# Fitting a nanobody to a DUF4142 protein

The target is a DUF4142 domain-containing protein from Pirellulaceae. Its binding site spans several helices and loops, mixing acidic, basic and aromatic side chains.

Target sequence: MYAVIALTAFLVSADYDAAIDKLAADPKTASHAHDTLSDAGTEAFPALLGRINDKTVIDNGLFHGATIHKPTIGRVSFEIIQYQIESAWPKGFRDHYALSEQNAAAWLKKHDGLSITQMRIRACADSIDSLSREIETGGITEFRLKNLSFLHDRLGKILDDAKQKQ

Starting nanobody: QVQLVETGGGLVQAGGSLRLSCATSGFTLSNYNAGWYRQAPGKERELVASIDTFGDTEYADSVKGRFTISRDNAKNTISLEMNSLKPDDTAVYYCNIWYGRDGLFQNWGQGTQVTVSS

Modelled complex:
């Protein structure tokens, strides 16, 4: 049984590594690869994390953003991880994301074995803690209260989604 | 191939209603943020409404309480229900999807014209 389990784990990792390479392919192939990695949830995280420092430039027109026109495979790999856990905050909010390119490896190691739902809850709690500490040192402002209210509502939606899946 | 196609625009009297629809294909809609933008003549394109993968919505102040964004991931559809329309809402409306904090995977439809007469 150990050889079968090890071979299965190797084949799953090889599939995700191939999908990550395809992020730099033609737009149709890259779109399917992105969906494959996103749909895999936490199962793809080890392969994505292993590529977070990959400097290969993606120049297929598909993954351009507002400030980054030609991201690297590493940047997109980080975004797939972060987005699965935290999504994107609404335009105009201060950024208190739990994950960064710099901390992703340590954060995922610390929370190894958690489900995606548990990671979403943990990340939201980390963001609330970060913002709460900013309030403690910088005081109450309308902007900080708006951000805290957003995180509170986000947590409620994560919990509602979790209940529907039980 | 990635496609977004807007429908439901047209000419409507002030105070009227329209429902815009965006049909998507070539990707899994539930993995992406979705939104509606508009561009009036001589103005920059502006975000009207957005909905993220957690169901959080955001609206421009000028449309709050009048417009409602929704998504049906099973039907690959993003919708904008527009009520109490005003002449100032006249614009080309675009649906858009994006991914990540940097707005990667930006894809736009062709747009649909909404004209509100007084």
């Amino acid at each position: 049984m150990y050889a079968v389990i090890a071979l299965t784990a190797f084949l799953v990792s090889a599939d995700y590594d191939a999908a990550i390479d395809k992020l730099a392919a033609d737009p149709k192939t890259a779109s399917h690869a992105h969906d494959t990695l996103s749909d895999a949830g936490t199962e793809a995280f080890p392969a994505l994390l292993g590529r977070i420092n990959d400097k290969t430039v993606i120049d297929n027109g598909l993954f351009h953003g507002a400030t980054i026109h030609k991201p690297t495979i590493g940047r997109v790999s980080f975004e797939i991880i972060q987005y699965q856990i935290e999504s994107a905050w609404p335009k105009g909010f201060r950024d208190h994301y739990a994950l960064s390119e710099q901390n992703a490896a340590a954060w995922l190691k610390k929370h190894d074995g958690l489900s995606i739902t548990q990671m979403r809850i943990r990340a939201c709690a980390d963001s609330i803690d970060s913002l709460s500490r900013e309030i403690e040192t910088g005081g109450i402002t309308e902007f900080r209260l708006k951000n805290l209210s957003f995180l509170h509502d986000r947590l409620g939606k994560i919990l509602d989604d979790a209940k529907q899946k039980q | 191939q990635v496609q977004l196609v807007e429908t439901g625009g047209g000419l409507v009297q002030a105070g009227g209603s329209l429902r815009l629809s965006c049909a998507t294909s070539g990707f899994t809609l539930s993995n992406y943020n979705a939104g509606w933008y508009r561009q009036a003549p001589g103005k920059e394109r502006e975000l009207v409404a957005s909905i993220d993968t957690f169901g959080d919505t955001e609206y421009a102040d000028s449309v709050k309480g009048r417009f409602t964004i929704s998504r049906d991931n099973a039907k690959n559809t993003i919708s904008l229900e527009m009520n109490s329309l005003k002449p100032d809402d006249t614009a080309v409306y675009y649906c858009n999807i994006w991914y990540g904090r940097d707005g990667l995977f930006q894809n736009w439809g062709q747009g649909t014209q909404v004209t509100v007469s007084s």

Both chains are numbered sequentially, without an antibody numbering scheme. All structures and binding effects here are computed, and none is measured.

## CDR3 and its surroundings

The first design makes the replacement Y99→F in CDR3, where the tyrosine rests against target H34, I80 and Y83 and hydrogen-bonds to Q84 and the I80 backbone. Predicted affinity increases, making this the current lead. The phenylalanine touches target H34, F63, E79 and Y83. This largely aromatic pocket probably suits a ring with no hydroxyl to bury.

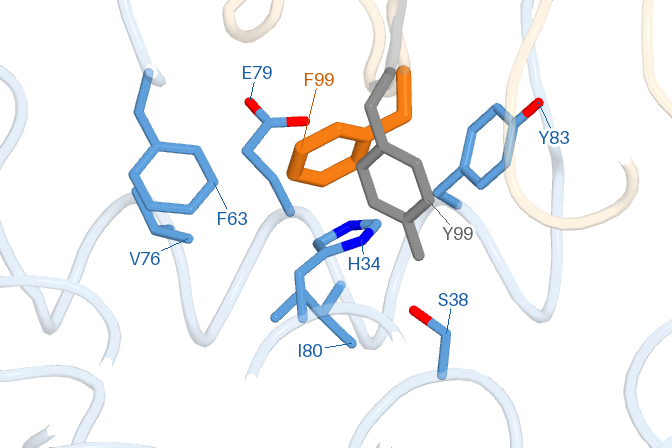
Y99→F near target H34, F63 and Y83, with the old side chain gray, the new one orange and target residues blue. These views use one predicted model apiece and draw its polar contacts as dashes; a bond that most other predictions lack is treated as absent in the text.

F27→Q + G55→S + G103→P + L104→I spans all three CDRs. The first three residues only graze the target, while L104 touches target E79 and pairs backbones with H64. Predicted binding is reduced. Binder Q27 and S55 gain hydrogen bonds, but G26, T28 and N33 each lose one, and the backbone pairing disappears. Proline may constrain CDR3 awkwardly, though its effect is not isolated.

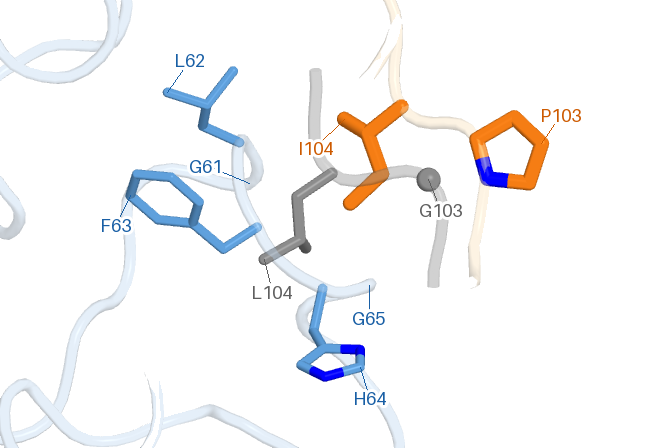
L104→I and G103→P beside target L62, H64 and G65, with the old binder laid onto the new pose.

D102→S replaces a CDR3 aspartate that forms a salt bridge with target R75. The change is computed to be unfavorable. Serine hydrogen-bonds to target H64, G65 and E79, apparently too little compensation for the lost charge pair and reduced contact with target Y83.

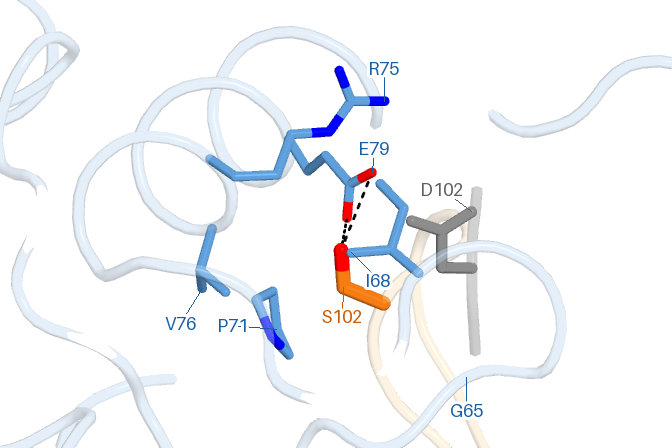
D102→S near target R75 and E79, with the old binder laid onto the new pose.

In F99→Y + G103→K + F105→V + N107→R, binder F99 starts in the aromatic pocket, F105 lies against target L62 and F63, and the other two make little contact. Predicted affinity decreases. V105 lacks its predecessor's backbone bond to target H64, and binder R101 ends up near the like-charged target R75. Restoring the tyrosine probably contributes too.

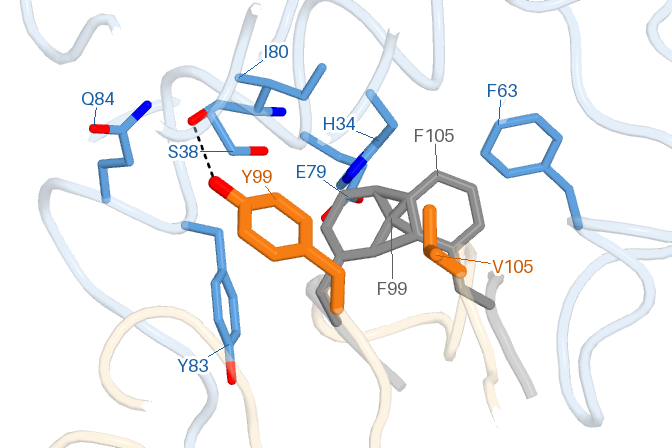
F99→Y and F105→V among target H34, F63 and Y83.

D52→T + R101→K + G103→M + L104→I alters CDR2 and CDR3. Binder D52 forms a salt bridge with target R154, R101 touches target F78 and Y97, G103 skims the surface, and L104 pairs backbones with target H64. Predicted binding is improved, and all four replacements join the current lead.

Binder T52 gives up the salt bridge, K101 stays on target Y97, and I104 keeps the backbone bond. M103 now lies across target P71, R75 and E79. That added packing plausibly outweighs the lost bridge, but no single replacement can take the credit.

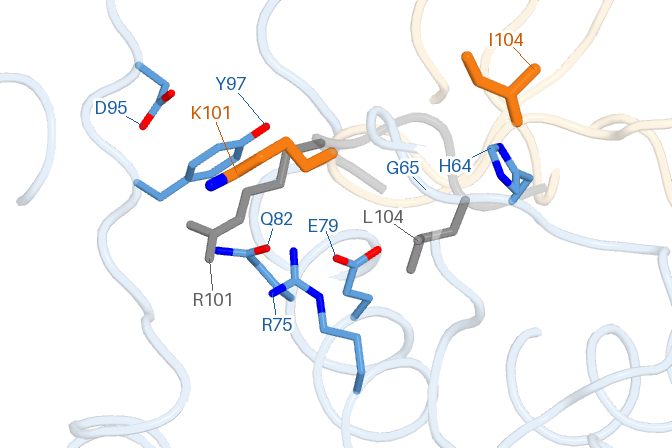
R101→K and L104→I near target H64, R75 and Y97.

## CDR2 and the neighboring loops

Next comes F54→L + G55→R + F99→W + I104→L. In CDR2, F54 nestles among target I85, E86, S87, R120, R154 and I158, while G55 brushes target K157. Binder F99 and I104 hold the aromatic pocket and the backbone bond, respectively. Predicted affinity decreases sharply. Although R55 pairs with target D161 and W99 reaches more residues, L54 loses target I85 and L104 loses the backbone bond. A poorer fit at several positions may be responsible.

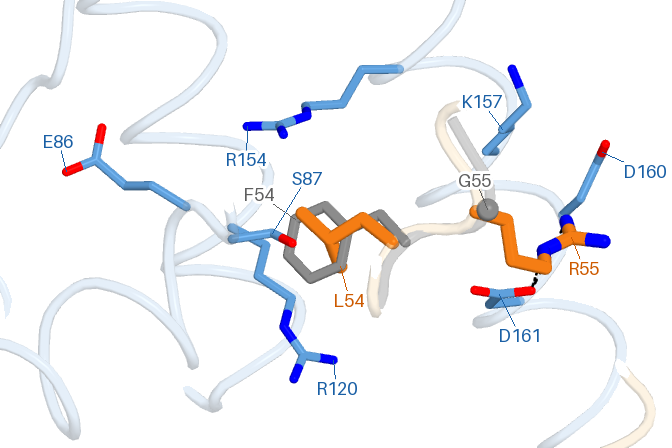
F54→L and G55→R near target R154, K157 and D161.

Y32→L + F54→Y changes that same CDR2 ring and a CDR1 tyrosine that touches target H34 and F63. The pair is computed to be strongly unfavorable. L32 hardly reaches the target, while Y54 adds hydrogen bonds to target R120 and the I85 backbone. The cost could lie in lost CDR1 packing, a buried hydroxyl, or both.

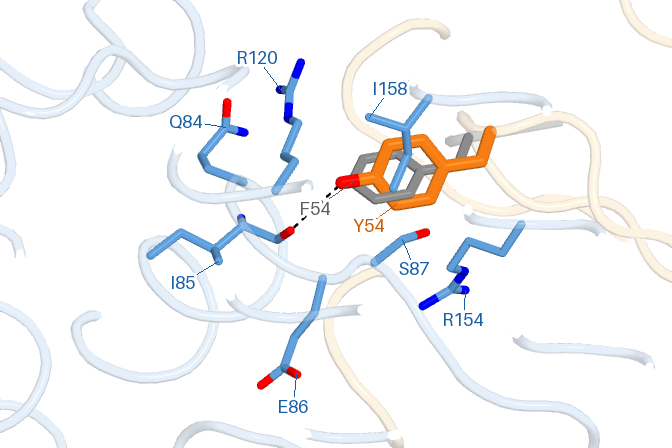
F54→Y among target I85, R120 and R154.

N31→K + T53→L + M103→D + Q106→Y involves every CDR. Binder N31 hydrogen-bonds to target D35 and D39, T53 to target S87, and Q106 to the target L62 backbone, while M103 covers target P71, R75 and E79. Predicted binding is greatly reduced. K31 and Y106 lose those hydrogen bonds, and D103 leaves methionine's patch, perhaps repelled by target E79.

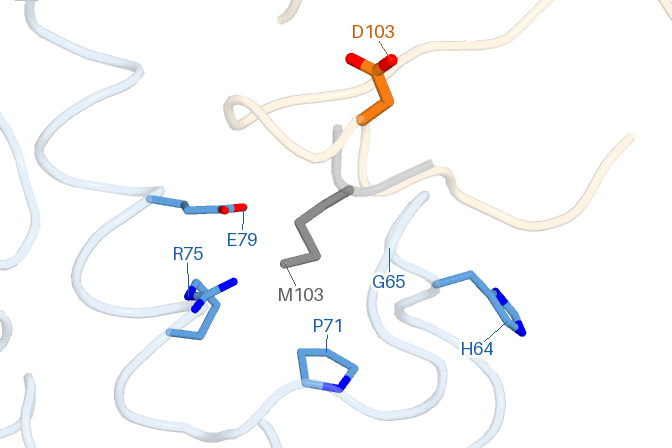
M103→D near target P71, R75 and E79.

N31→F + N33→W + G55→D + Q106→V revisits the hydrogen-bonding N31 and Q106, along with N33, which bonds to target S87, and G55, beside target K157. Predicted affinity decreases steeply. The modelled complex is too uncertain for its contacts to explain why.

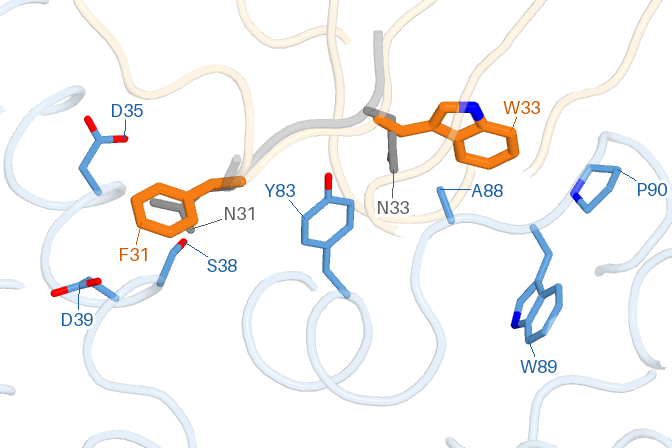
N33→W and N31→F with target D35, D39 and Y83.

F54→L alone changes the CDR2 ring seated between target R120, R154 and their neighbors. It is computed to be highly unfavorable. Leucine retains only target S87 and R154, suggesting that this pocket needs a broad, flat ring as well as hydrophobicity.

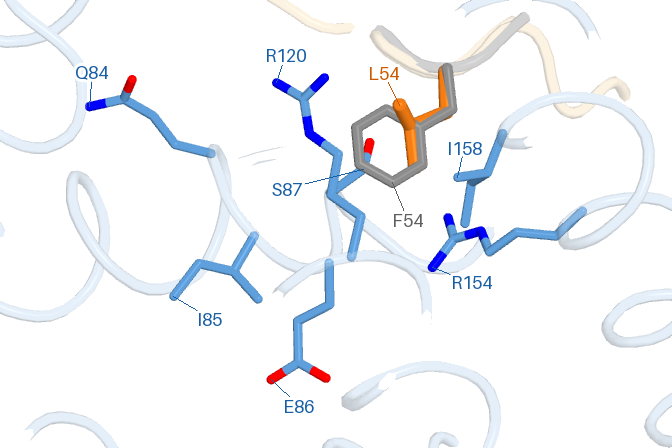
F54→L among target S87, R120, R154 and I158.

## The central helix and the basic patch

G100→Y replaces a CDR3 glycine in glancing contact with target E79, Y83 and A88. Predicted binding is reduced. Tyrosine settles on target E79 and Y83, but binder D102 and Q106 lose contacts with the target loop around H64. The bulkier, less flexible residue may shift CDR3.

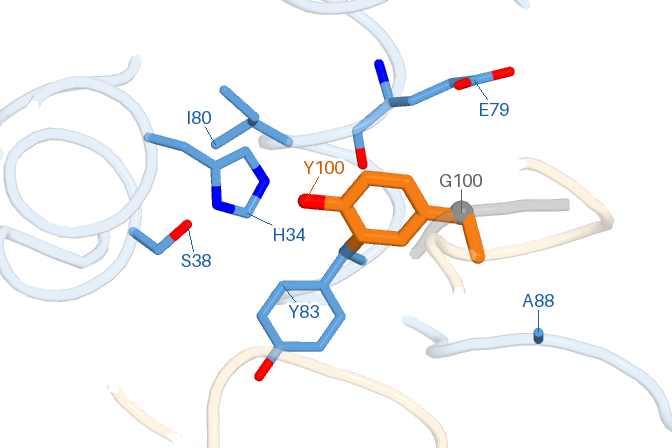
G100→Y beside target E79, Y83 and A88.

In D56→G + F99→H, the CDR2 aspartate starts against target F150 and in a salt bridge with R154, while the phenylalanine occupies the aromatic pocket. A large decrease in predicted affinity follows. Glycine loses the bridge, and histidine hydrogen-bonds to target H34 and E79 as binder Q106 loses contacts. Both the missing charge and the more polar ring are plausible causes.

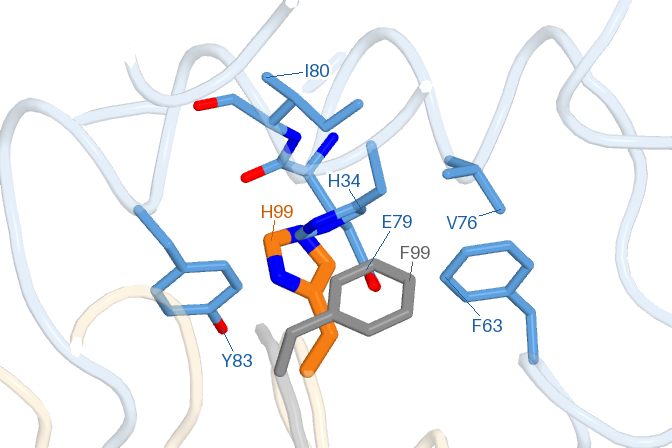
F99→H among target H34, F63, E79 and Y83.

D56→Y + E58→P changes the same aspartate and a CDR2 glutamate lying against target P90 and F93. Predicted binding is much reduced. Y56 touches target P90, F150 and D153, and P58 keeps only P90. Losing the bridge to target R154 may again matter, although proline could also distort the strand.

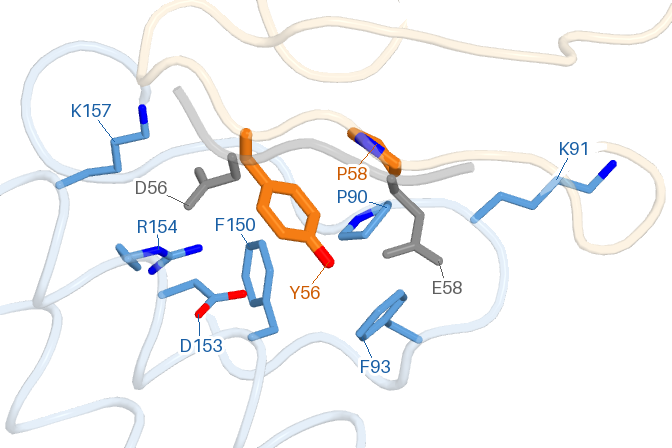
D56→Y and E58→P near target P90, F150 and R154.

F54→L + Q106→N alters the CDR2 ring and a glutamine running along target G61 through H64. The combination is computed to be very unfavorable. N106 keeps the backbone bond to target L62 but covers less of the loop. L54 again touches only target S87 and R154, probably enough to explain the result given its effect alone.

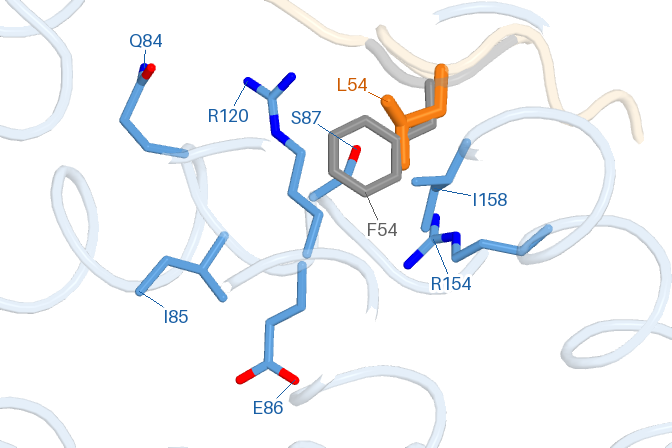
F54→L with target S87, R120 and R154.

## CDR1 and the acidic edge

T28→K + I104→N replaces a CDR1 threonine hydrogen-bonded to target D35 and the CDR3 residue that pairs backbones with target H64. Predicted affinity increases, and this becomes the current lead. K28 keeps a backbone bond to target D35 and adds a salt bridge with D39, while N104 preserves the backbone pairing. Binder E58 also gains a bridge to target K146. Lysine's match to the acidic helix is a likely contributor, though neither replacement is tested alone.

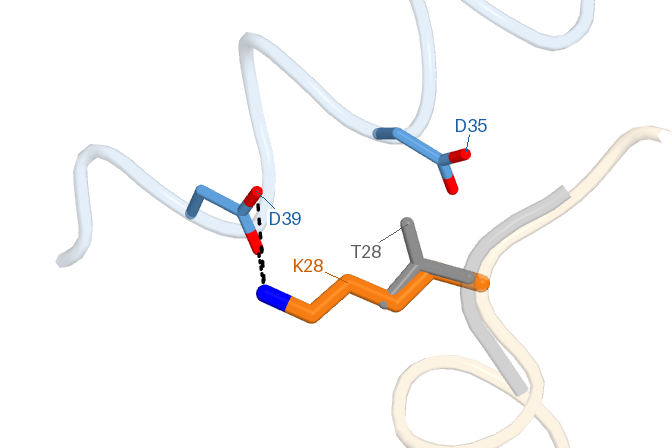
T28→K beside target D35 and D39.

## The whole interface

The best design carries T28→K + D52→T + Y99→F + R101→K + G103→M + L104→N, and its predicted binding is greatly improved over the start.

Final nanobody: QVQLVETGGGLVQAGGSLRLSCATSGFKLSNYNAGWYRQAPGKERELVASITTFGDTEYADSVKGRFTISRDNAKNTISLEMNSLKPDDTAVYYCNIWFGKDMNFQNWGQGTQVTVSS

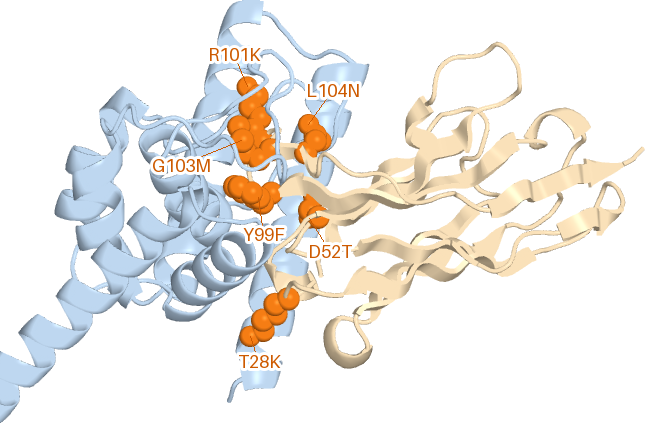
The final complex, with the target pale blue, the binder pale orange and side chains that differ from the start as orange spheres.

The predictions favor phenylalanines at binder positions 54 and 99, glycine at 100, and an aspartate at 102 facing target R75, each supported by a single-replacement comparison. Combined replacements more tentatively favor lysine at 28 near target D39, aspartate at 56 near target R154, methionine at 103, and retaining binder N31, Y32 and Q106. At binder position 104, the backbone bond seems to matter more than the side chain.

They argue against shrinking binder F54 to leucine, adding bulk at 100, or trading established packing and the salt bridges at 56 and 102 for extra hydrogen bonds.